# Minibinder mutations against a thioredoxin domain-containing protein from Enterobacterales

Target sequence: MWRKTVGLCALLLLLSACKQEEVAVGEVAPQLAAYDLQGKPVALEQWRGKQVYLNFWSASCGGCLAEMAALDKLSQQYQQDIVVVAINTDPEQVDIAPVLAQRNISYPVIRDQLGITQERYQVIGTPTSFMIDRNGKVTELHQGARDEKALTTLFQQWAAGA

Starting binder sequence: QATAEKRAGSLRVRAEVNEDTLRAFSVIKYRDNGREKERDQPVNLGDKPGIYDFVLQLRDPVDGLRYTFFVVVIIRDDGTATPTVEFLSAHQ

Predicted starting complex, target first:
């Protein structure tokens, strides 16, 4: 008596399509696939309850470097409500520690050395920033630098009215 | 409209600036399986005269390397603009 097992046919079933996790304004922010400067994985969930200014930057980007002082000042001033989190997009061989030390940067800096976070956030140019609300939803995408006056106004309004 | 272009690998990067609206795009042309394709990256510029820069990191599908381009836009007092595009590096 011949019997084909259903188990063999089930093993030949195509894998379920995985949803591609991609950024969208109004949706939950994609998971980070990035590491802090000590090599530990970082998750956005650790800042849940605060608004997150997620900033993609590179060491050769003059506009990125020009924003740093204002972002550091504002991150300290609004630390009760807003977290600045900077994601470095440079290749692994670029040493970013001198850049950060020279500028006395105090906000969290994370490396996306595998480029996975950049892909999820669809970032190919720097500076690029995302505003993420207290529930982890993306509320704004901005491409390009802001000057200190624009950043100050943005953070004031964001902290006040959320 | 003011434009500038640079090539590296199989990539062609063109910066385009509309001087009436101060809107800018980086237009990336690349080859994929022998066919030319195009991708646009909008850029928000300031509303003042000044120098604005932007870094693009692009993977070339032909050689698999990551190319770094540097885009600069100079906006003058009369609202005219001069974009430039430079190739900086390619790496794994």
């Amino acid at each position: 008596m011949w019997r084909k097992t259903v188990g063999l046919c089930a093993l030949l079933l195509l894998l379920s399509a995985c949803k591609q996790e991609e950024v969208a304004v109004g949706e939950v922010a994609p998971q980070l696939a990035a590491y802090d400067l000590q090599g530990k994985p970082v998750a956005l969930e650790q800042w849940r309850g605060k608004q997150v200014y997620l900033n993609f930057w590179s060491a050769s980007c003059g506009g990125c470097l020009a924003e740093m002082a204002a972002l550091d000042k504002l991150s300290q001033q609004y630390q009760q409500d807003i977290v600045v989190v900077a994601i470095n997009t440079d290749p692994e061989q670029v040493d970013i520690a001198p850049v950060l030390a020279q500028r006395n940067i105090s906000y969290p800096v994370i490396r996306d050395q595998l480029g996975i976070t950049q892909e999820r956030y669809q970032v190919i140019g720097t500076p690029t920033s995302f505003m993420i609300d207290r529930n982890g939803k993306v509320t704004e995408l901005h491409q390009g630098a802001r000057d200190e006056k624009a950043l100050t106004t943005l953070f004031q309004q964001w902290a006040a009215g959320a | 409209q003011a434009t500038a272009e640079k090539r590296a690998g199989s990539l062609r990067v063109r910066a385009e600036v509309n001087e009436d609206t101060l809107r800018a795009f980086s237009v990336i042309k690349y080859r994929d399986n022998g066919r030319e394709k195009e991708r646009d990256q909008p850029v928000n510029l300031g509303d003042k005269p000044g120098i604005y820069d932007f870094v693009l990191q692009l993977r070339d599908p032909v050689d698999g390397l990551r190319y770094t381009f540097f885009v600069v836009v100079i906006i003058r007092d009369d609202g005219t603009a001069t974009p430039t595009v430079e190739f900086l590096s390619a790496h794994q």

All structures and outcomes here came from a structure prediction model rather than from measurement, and real binding may differ.

## Leucine 58 to tyrosine

Mutating the binder's leucine 58 to tyrosine was predicted to impair binding. The model could not place either this candidate or its parent, the starting design, reliably on the target, so there were no dependable contacts to explain the result.

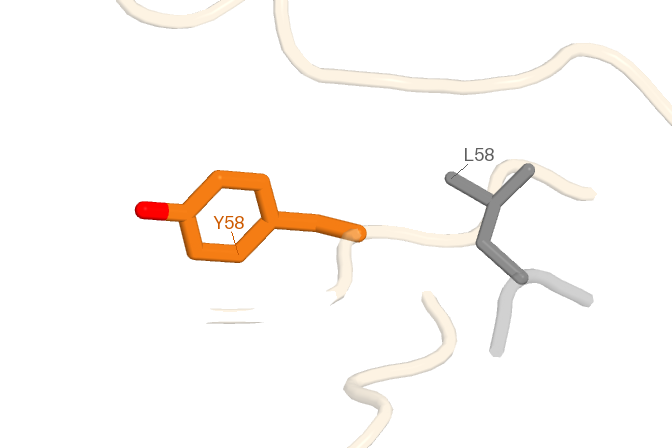
Leucine 58 to tyrosine, with the old binder laid onto the new pose, the old side chain gray and the new one orange; target residues, blue in close-ups, are too distant to appear. Throughout, dashed lines are the polar contacts of just the one model drawn; the text goes by what most predictions agree on, which may be fewer bonds.

## Phenylalanine 54 to isoleucine

Changing phenylalanine 54 to isoleucine reduced predicted binding. A branched aliphatic side chain replaced an aromatic ring in the binder's fifth strand, and the position on the target stayed uncertain.

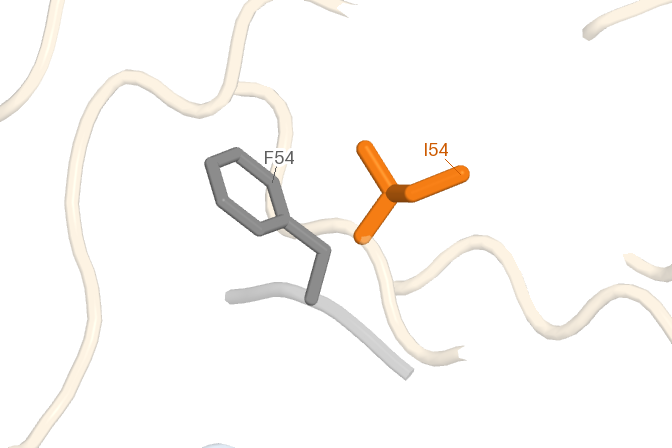
Phenylalanine 54 to isoleucine, with the old binder overlaid on the new pose and no target residue near enough to draw.

## Arginine 66 to glycine

The arginine 66 to glycine candidate came out behind in the prediction. Glycine removed a positive charge from the binder's sixth strand and generally suits strands poorly, but without a credible complex the cause remained open.

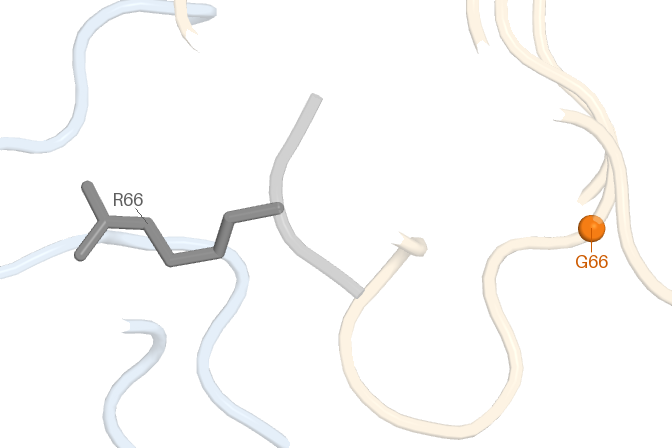
Arginine 66 to glycine, with the old binder superposed on the new pose and no target residue in range.

## Phenylalanine 54 to histidine

With phenylalanine 54 mutated to histidine, the binder was less likely to bind, by the model. This smaller, more polar ring gave no settled interface either.

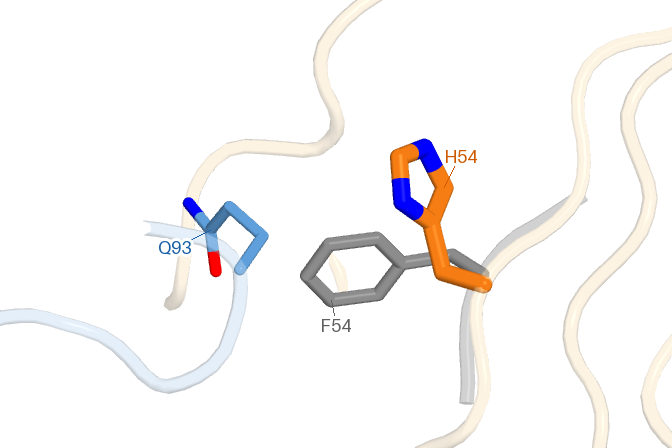
Phenylalanine 54 to histidine near target Gln93, with the old binder laid onto the new pose.

## Glutamine 57 to isoleucine

Predicted binding fell when glutamine 57 became isoleucine. The binder lost a side chain able to form hydrogen bonds, although no particular bond could be identified while its placement was in doubt.

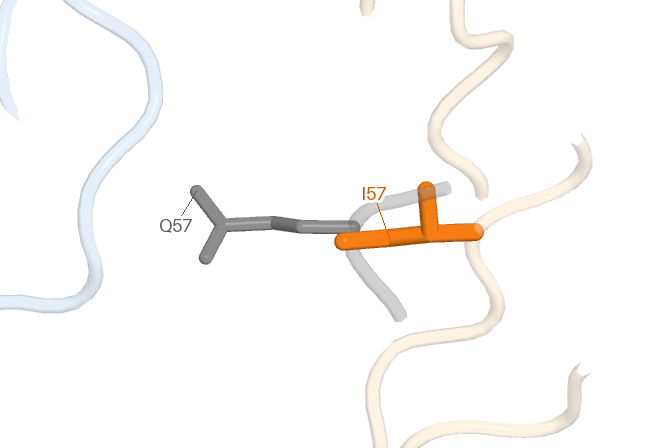
Glutamine 57 to isoleucine, with the old binder overlaid on the new pose and no target residue close enough to show.

## Valine 55 to tyrosine, leucine 56 to glutamine, glutamine 57 to tryptophan

Together, valine 55 to tyrosine, leucine 56 to glutamine and glutamine 57 to tryptophan were predicted to impair binding. Placing large aromatics around a polar residue in the fifth strand produced no reliable docking, and the individual effects could not be separated.

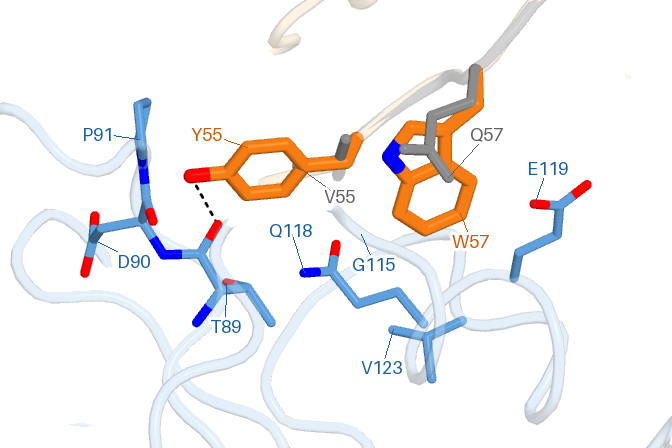
Valine 55 to tyrosine and glutamine 57 to tryptophan, with the old binder laid onto the new pose, beside target residues including Thr89, Pro91, Gln118 and Val123.

## Aspartate 53 to lysine

Aspartate 53 to lysine also came out behind in the prediction. The charge reversal left the binding mode unresolved, so it revealed little about the target's charge preferences. The starting design remained the parent.

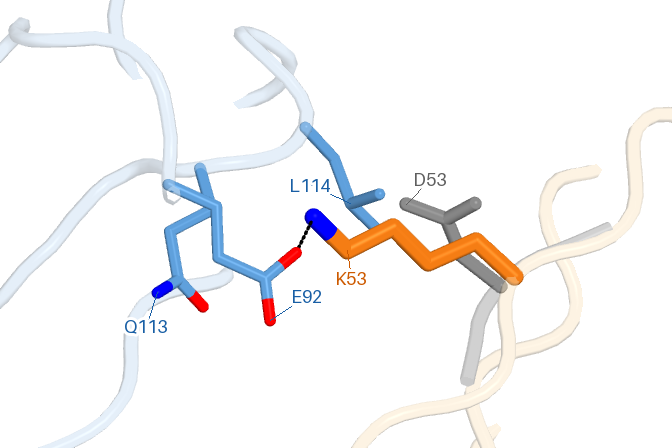
Aspartate 53 to lysine near target Glu92, Gln113 and Leu114, with the old binder superposed on the new pose.

## Proline 42 to aspartate, phenylalanine 54 to tyrosine, phenylalanine 70 to glutamine

The combination of proline 42 to aspartate, phenylalanine 54 to tyrosine and phenylalanine 70 to glutamine greatly improved predicted binding. The model now placed the binder with confidence. Binder Tyr54 rested against target Thr126 and Pro127, binder Gln70 hydrogen-bonded to the backbone of target Ser60, and binder Asp42 grazed target Gln143.

Each mutation offered a plausible advantage. Removing proline freed a backbone NH and may have regularized the fourth strand, tyrosine kept a ring while adding a hydroxyl, and glutamine supplied a polar group that phenylalanine lacked. None was tested alone, so the credit belonged to the set. This candidate became the parent.

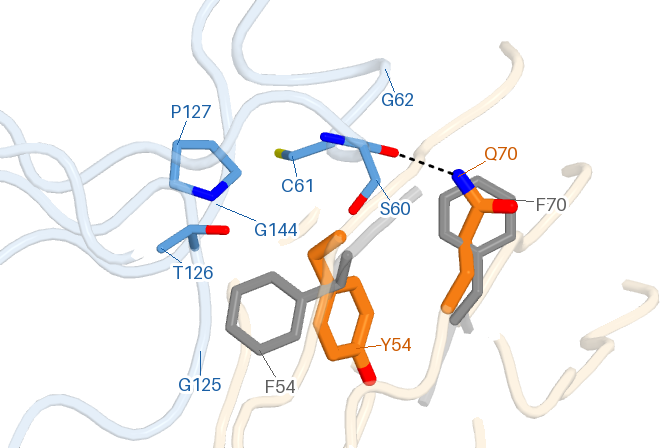
Phenylalanine 54 to tyrosine and phenylalanine 70 to glutamine, with target residues including Ser60, Cys61, Thr126 and Pro127.

## Glutamine 57 to asparagine

Shortening glutamine 57 to asparagine was predicted to impair binding. In the parent, binder Gln57 lay against target Thr89 and hydrogen-bonded to both its side chain and its backbone. Asn57 kept only the main-chain pairing with target Ile124. The amide chemistry was the same, which suggested that asparagine, one methylene shorter, could not reach Thr89.

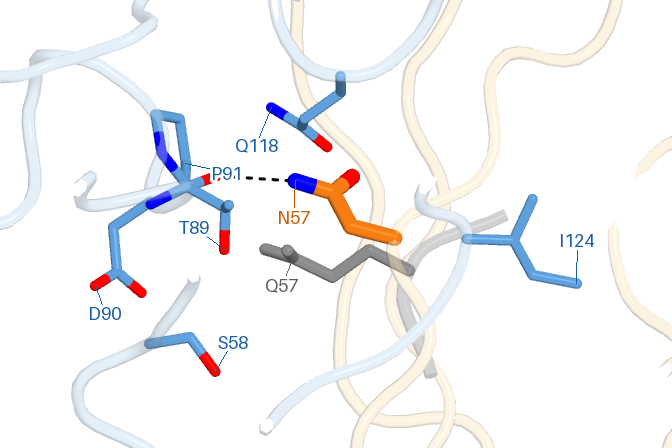
Glutamine 57 to asparagine, with target residues including Thr89, Gln118 and Ile124.

## Arginine 39 to glutamate

Predicted binding was essentially unchanged by arginine 39 to glutamate. Either binder residue only brushed target Ile124, which probably explained why reversing the charge mattered so little in this parent. The mutation was not kept.

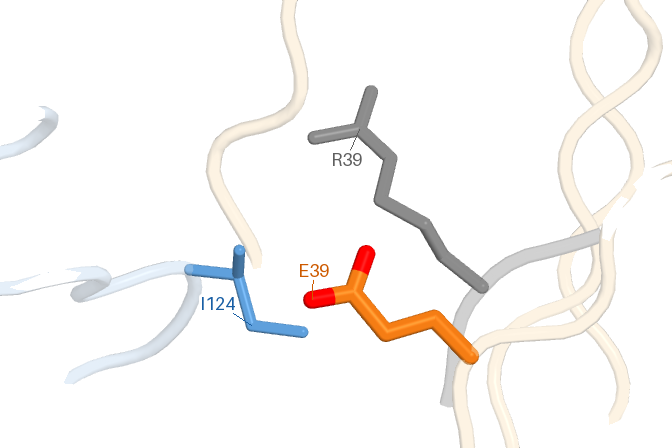
Arginine 39 to glutamate beside target Ile124.

## Leucine 58 to tyrosine

On the current parent, leucine 58 to tyrosine made the binder much more likely to bind, by the model. Both side chains leaned on target Ile124, and the new contacts appeared elsewhere. Binder Ile28 joined the packing around Ile124, while binder Arg39 and Arg59 formed hydrogen bonds to the backbones of target Gln122 and Leu114, respectively.

The broader ring may have seated the binder better around this hydrophobic side chain. The same mutation had been unfavorable in the starting design, so its value apparently depended on an interface already being in place. This candidate became the parent.

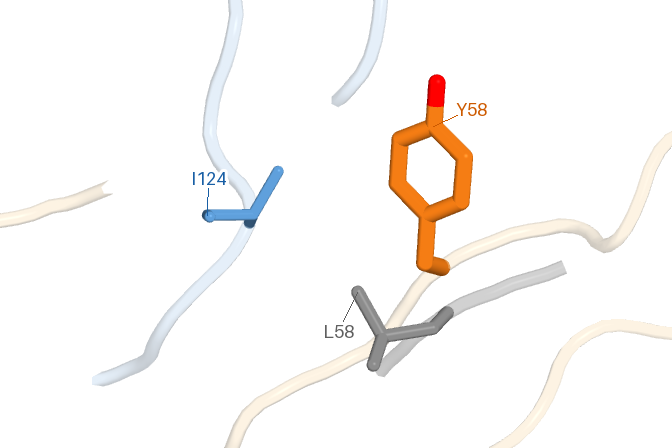
Leucine 58 to tyrosine next to target Ile124.

## Glutamine 41 to glutamate, valine 55 to alanine, arginine 66 to leucine

A candidate carrying glutamine 41 to glutamate, valine 55 to alanine and arginine 66 to leucine came out far behind in the prediction. Binder Glu41 kept its contact with target Ile124, reached Gly125 and gained a hydrogen bond to Gln143. However, binder Ala55 lost valine's contact with target Ser60, while retaining Cys61 and the backbone pairing with Thr126. Binder Leu66 touched target Pro91 but could not replace arginine's hydrogen bond to the Gln113 backbone.

Elsewhere, binder Ile28 left target Ile124, and binder Arg39 and Asp53 lost their bonds to the backbones of target Gln122 and Gly63. These scattered losses apparently outweighed the local gain, though no single mutation could be blamed.

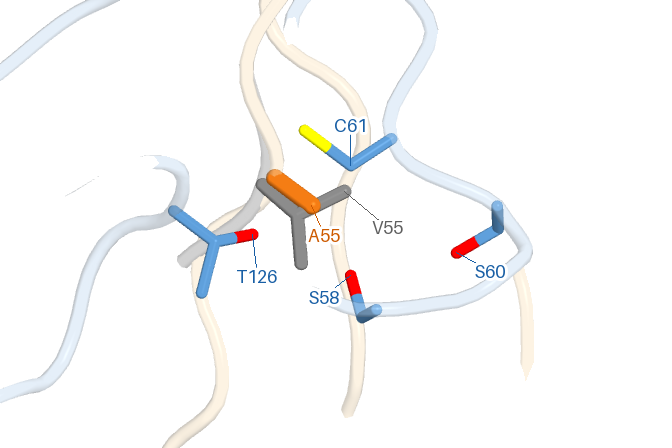
Valine 55 to alanine, with target Ser58, Ser60, Cys61 and Thr126.

## Aspartate 40 to valine

Aspartate 40 to valine left predicted binding about the same. Binder Asp40 had only skimmed target Ile124, and valine made similarly faint contact with Ile124 and Gln143. Binder Asp53 lost its bond to the target Gly63 backbone without an evident penalty. Added hydrophobicity seemed to offer little at so marginal a position, and the parent was retained.

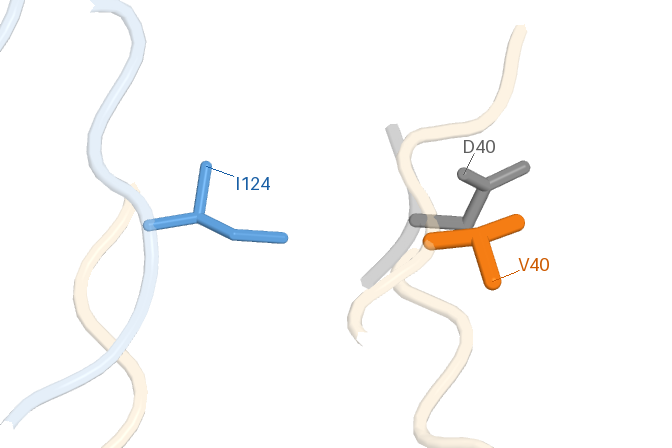
Aspartate 40 to valine beside target Ile124.

## Valine 43 to isoleucine, tyrosine 58 to threonine, arginine 66 to methionine

Predicted binding dropped sharply with valine 43 to isoleucine, tyrosine 58 to threonine and arginine 66 to methionine. In the parent, these binder positions had touched target Gln143, Ile124 and the Gln113 backbone, respectively. None of the replacements held a lasting contact, and the binder shifted on the target.

The contacts that binder Ile28, Arg39 and Arg59 had gained alongside Tyr58 also disappeared. That fitted the idea that the ring supported its surroundings, although the other mutations may have contributed.

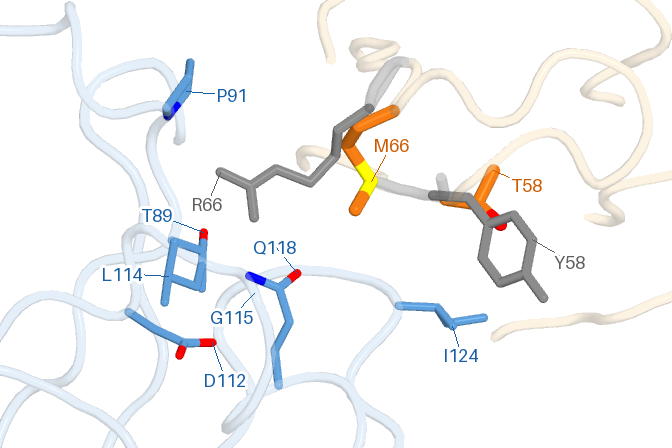
Arginine 66 to methionine and tyrosine 58 to threonine, with target residues including Thr89, Pro91, Gly115 and Ile124.

## Glutamine 41 to tyrosine

Glutamine 41 to tyrosine was predicted to improve binding. Binder Gln41 had contacted only target Ile124. Tyrosine spread across target Ile124, Gly125, Thr126 and Gln143, and hydrogen-bonded to the backbones of Thr126, Pro127 and Gly144. It seemed to suit this site by combining a flat packing surface with a hydroxyl that could meet exposed main-chain groups.

In addition, the backbone of binder Asp40 bonded to target Gln143, binder Val43 reached target Gly144, and binder His91 bonded to target Gln93. This candidate became the parent.

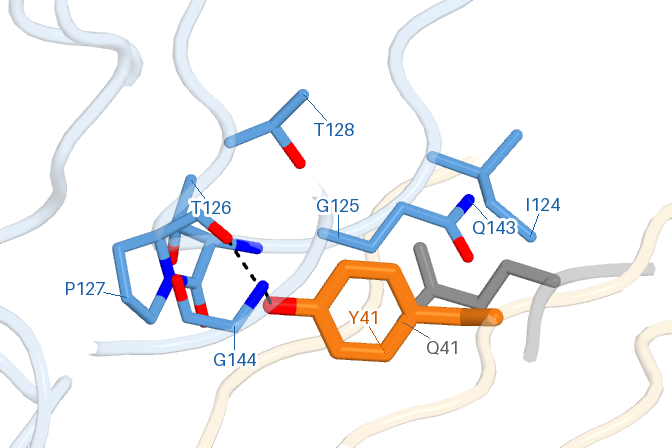
Glutamine 41 to tyrosine, with target Ile124 through Thr128, Gln143 and Gly144.

## Aspartate 42 to glutamate, arginine 59 to alanine, glutamine 70 to arginine

With aspartate 42 to glutamate, arginine 59 to alanine and glutamine 70 to arginine, the candidate was less likely to bind, by the model. Binder Glu42 preserved a backbone hydrogen bond to target Gln143. Binder Ala59, however, gave up arginine's salt bridge with target Glu119 and its bond to the Leu114 backbone. Binder Arg70 merely grazed target Ser60, where glutamine had formed a hydrogen bond.

Binder Val43 also lost target Gln143, while binder Arg66 gained a bond to target Gln118. The polar losses at positions 59 and 70 were the likeliest explanation, but their shares were unknown.

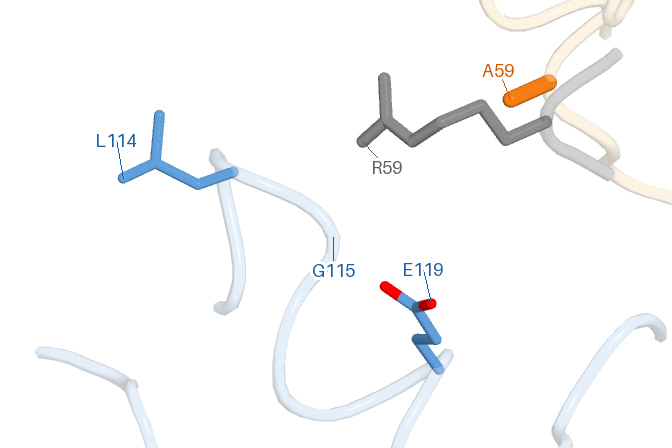
Arginine 59 to alanine, with target Leu114, Gly115 and Glu119.

## Tyrosine 41 to glutamine, aspartate 42 to asparagine, histidine 91 to tryptophan

Combining tyrosine 41 to glutamine, aspartate 42 to asparagine and histidine 91 to tryptophan reduced predicted binding. Binder Gln41 touched target Ile124 and Gln143 but made none of tyrosine's hydrogen bonds. Binder Asn42 kept the backbone bond to Gln143, and binder Trp91 stayed against target Pro91 while losing histidine's bond to Gln93.

Binder Asn44 gained contacts with target His142 and Gln143, but binder Arg39, Asp40 and Val43 each lost an interaction. Binder Asp47 also approached target Asp147, a potentially repulsive pairing. The decline agreed with the earlier benefit of Tyr41, without isolating it.

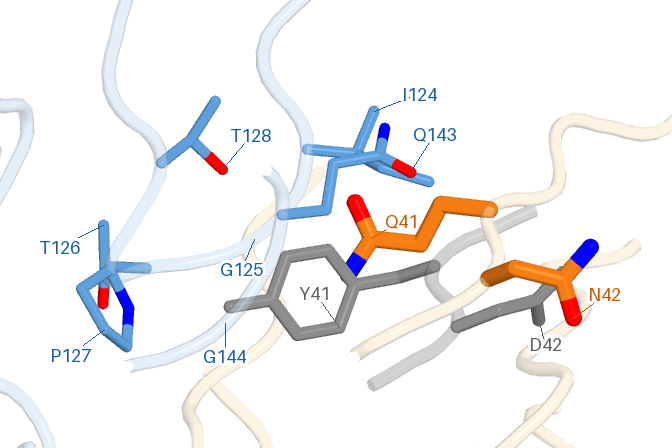
Tyrosine 41 to glutamine and aspartate 42 to asparagine, with target residues including Ile124, Thr126, Gln143 and Gly144.

## Tyrosine 41 to phenylalanine, aspartate 42 to histidine, valine 55 to methionine

Tyrosine 41 to phenylalanine, aspartate 42 to histidine and valine 55 to methionine together came out behind in the prediction. Binder His42 and Met55 kept their predecessors' contacts. Binder Phe41 still covered target Ile124, Gly125 and Gln143, but lost its contact with Thr126 and all of tyrosine's hydrogen bonds.

Binder Arg39 and Val43 lost packing against target Gln122 and Gln143, and binder Gln70 lost its bond to target Ser60. The missing hydroxyl was a plausible cause, although the accompanying mutations left this unproven. The parent stood.

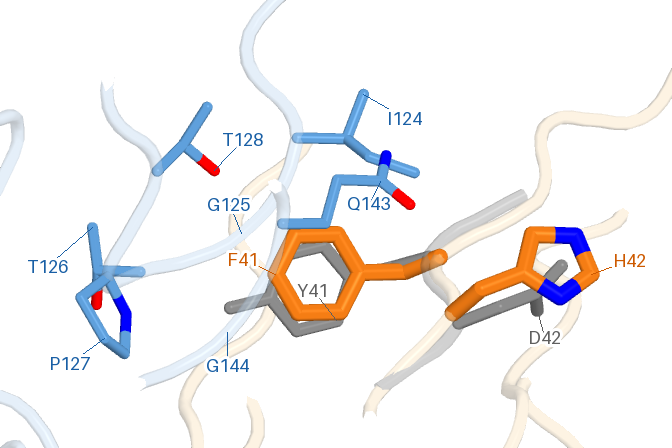
Tyrosine 41 to phenylalanine and aspartate 42 to histidine, with target residues including Gly125, Thr126, Pro127 and Gln143.

## The best design and what the predictions favored

The best design was the glutamine 41 to tyrosine candidate, which also carried proline 42 to aspartate, phenylalanine 54 to tyrosine, leucine 58 to tyrosine and phenylalanine 70 to glutamine. It had a confidently modelled interface and came out far ahead of the starting design in the prediction.

Final binder sequence: QATAEKRAGSLRVRAEVNEDTLRAFSVIKYRDNGREKERDYDVNLGDKPGIYDYVLQYRDPVDGLRYTFQVVVIIRDDGTATPTVEFLSAHQ

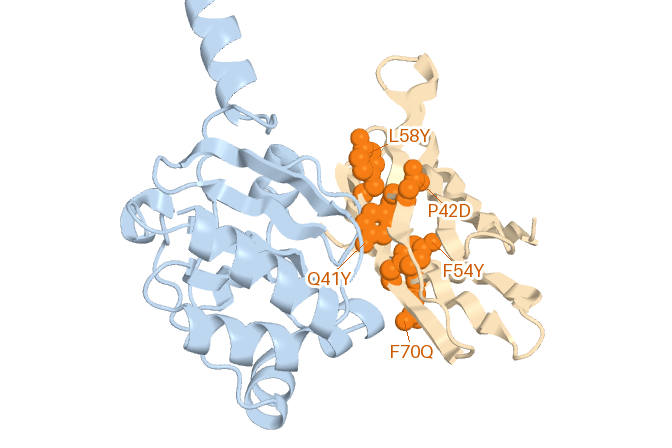
The final complex, with the target pale blue, the binder pale orange and the side chains that differ from the start as orange spheres.

The predictions favored a binder that paired its backbone with the target's Ile124 to Thr126 segment, through binder Val55 and Gln57, and surrounded target Ile124 with Ile28, Arg39, Tyr41 and Tyr58. Single mutations supported tyrosine at binder position 41, for packing and hydrogen bonding, tyrosine at 58 once the binder was docked, and the reach of glutamine at 57 toward target Thr89.

Around this center, the model favored polar groups facing the target's loops. Binder Arg59 met target Glu119 and Leu114, Arg66 met the Thr89 and Gln113 backbones, Gln70 met the Ser60 backbone, Asp53 met Gly62 and Gly63, and His91 met Gln93. Binder Val55 and Val43 added compact packing against target Ser60 and Cys61, and Gln143 and Gly144, respectively. These preferences rested on contacts and combined mutations, so they were less certain. Tyr54 belonged to the set that established the interface but was not among the final contacts. Binder positions 40 and 42 bonded through their backbones and seemed to ask little of their side chains.

The predictions argued against shortening binder Gln57 and, more tentatively, against removing the hydroxyl at 41, shrinking the side chains at 55 or 58, or replacing the arginines at 59 and 66 with residues unable to make their polar contacts.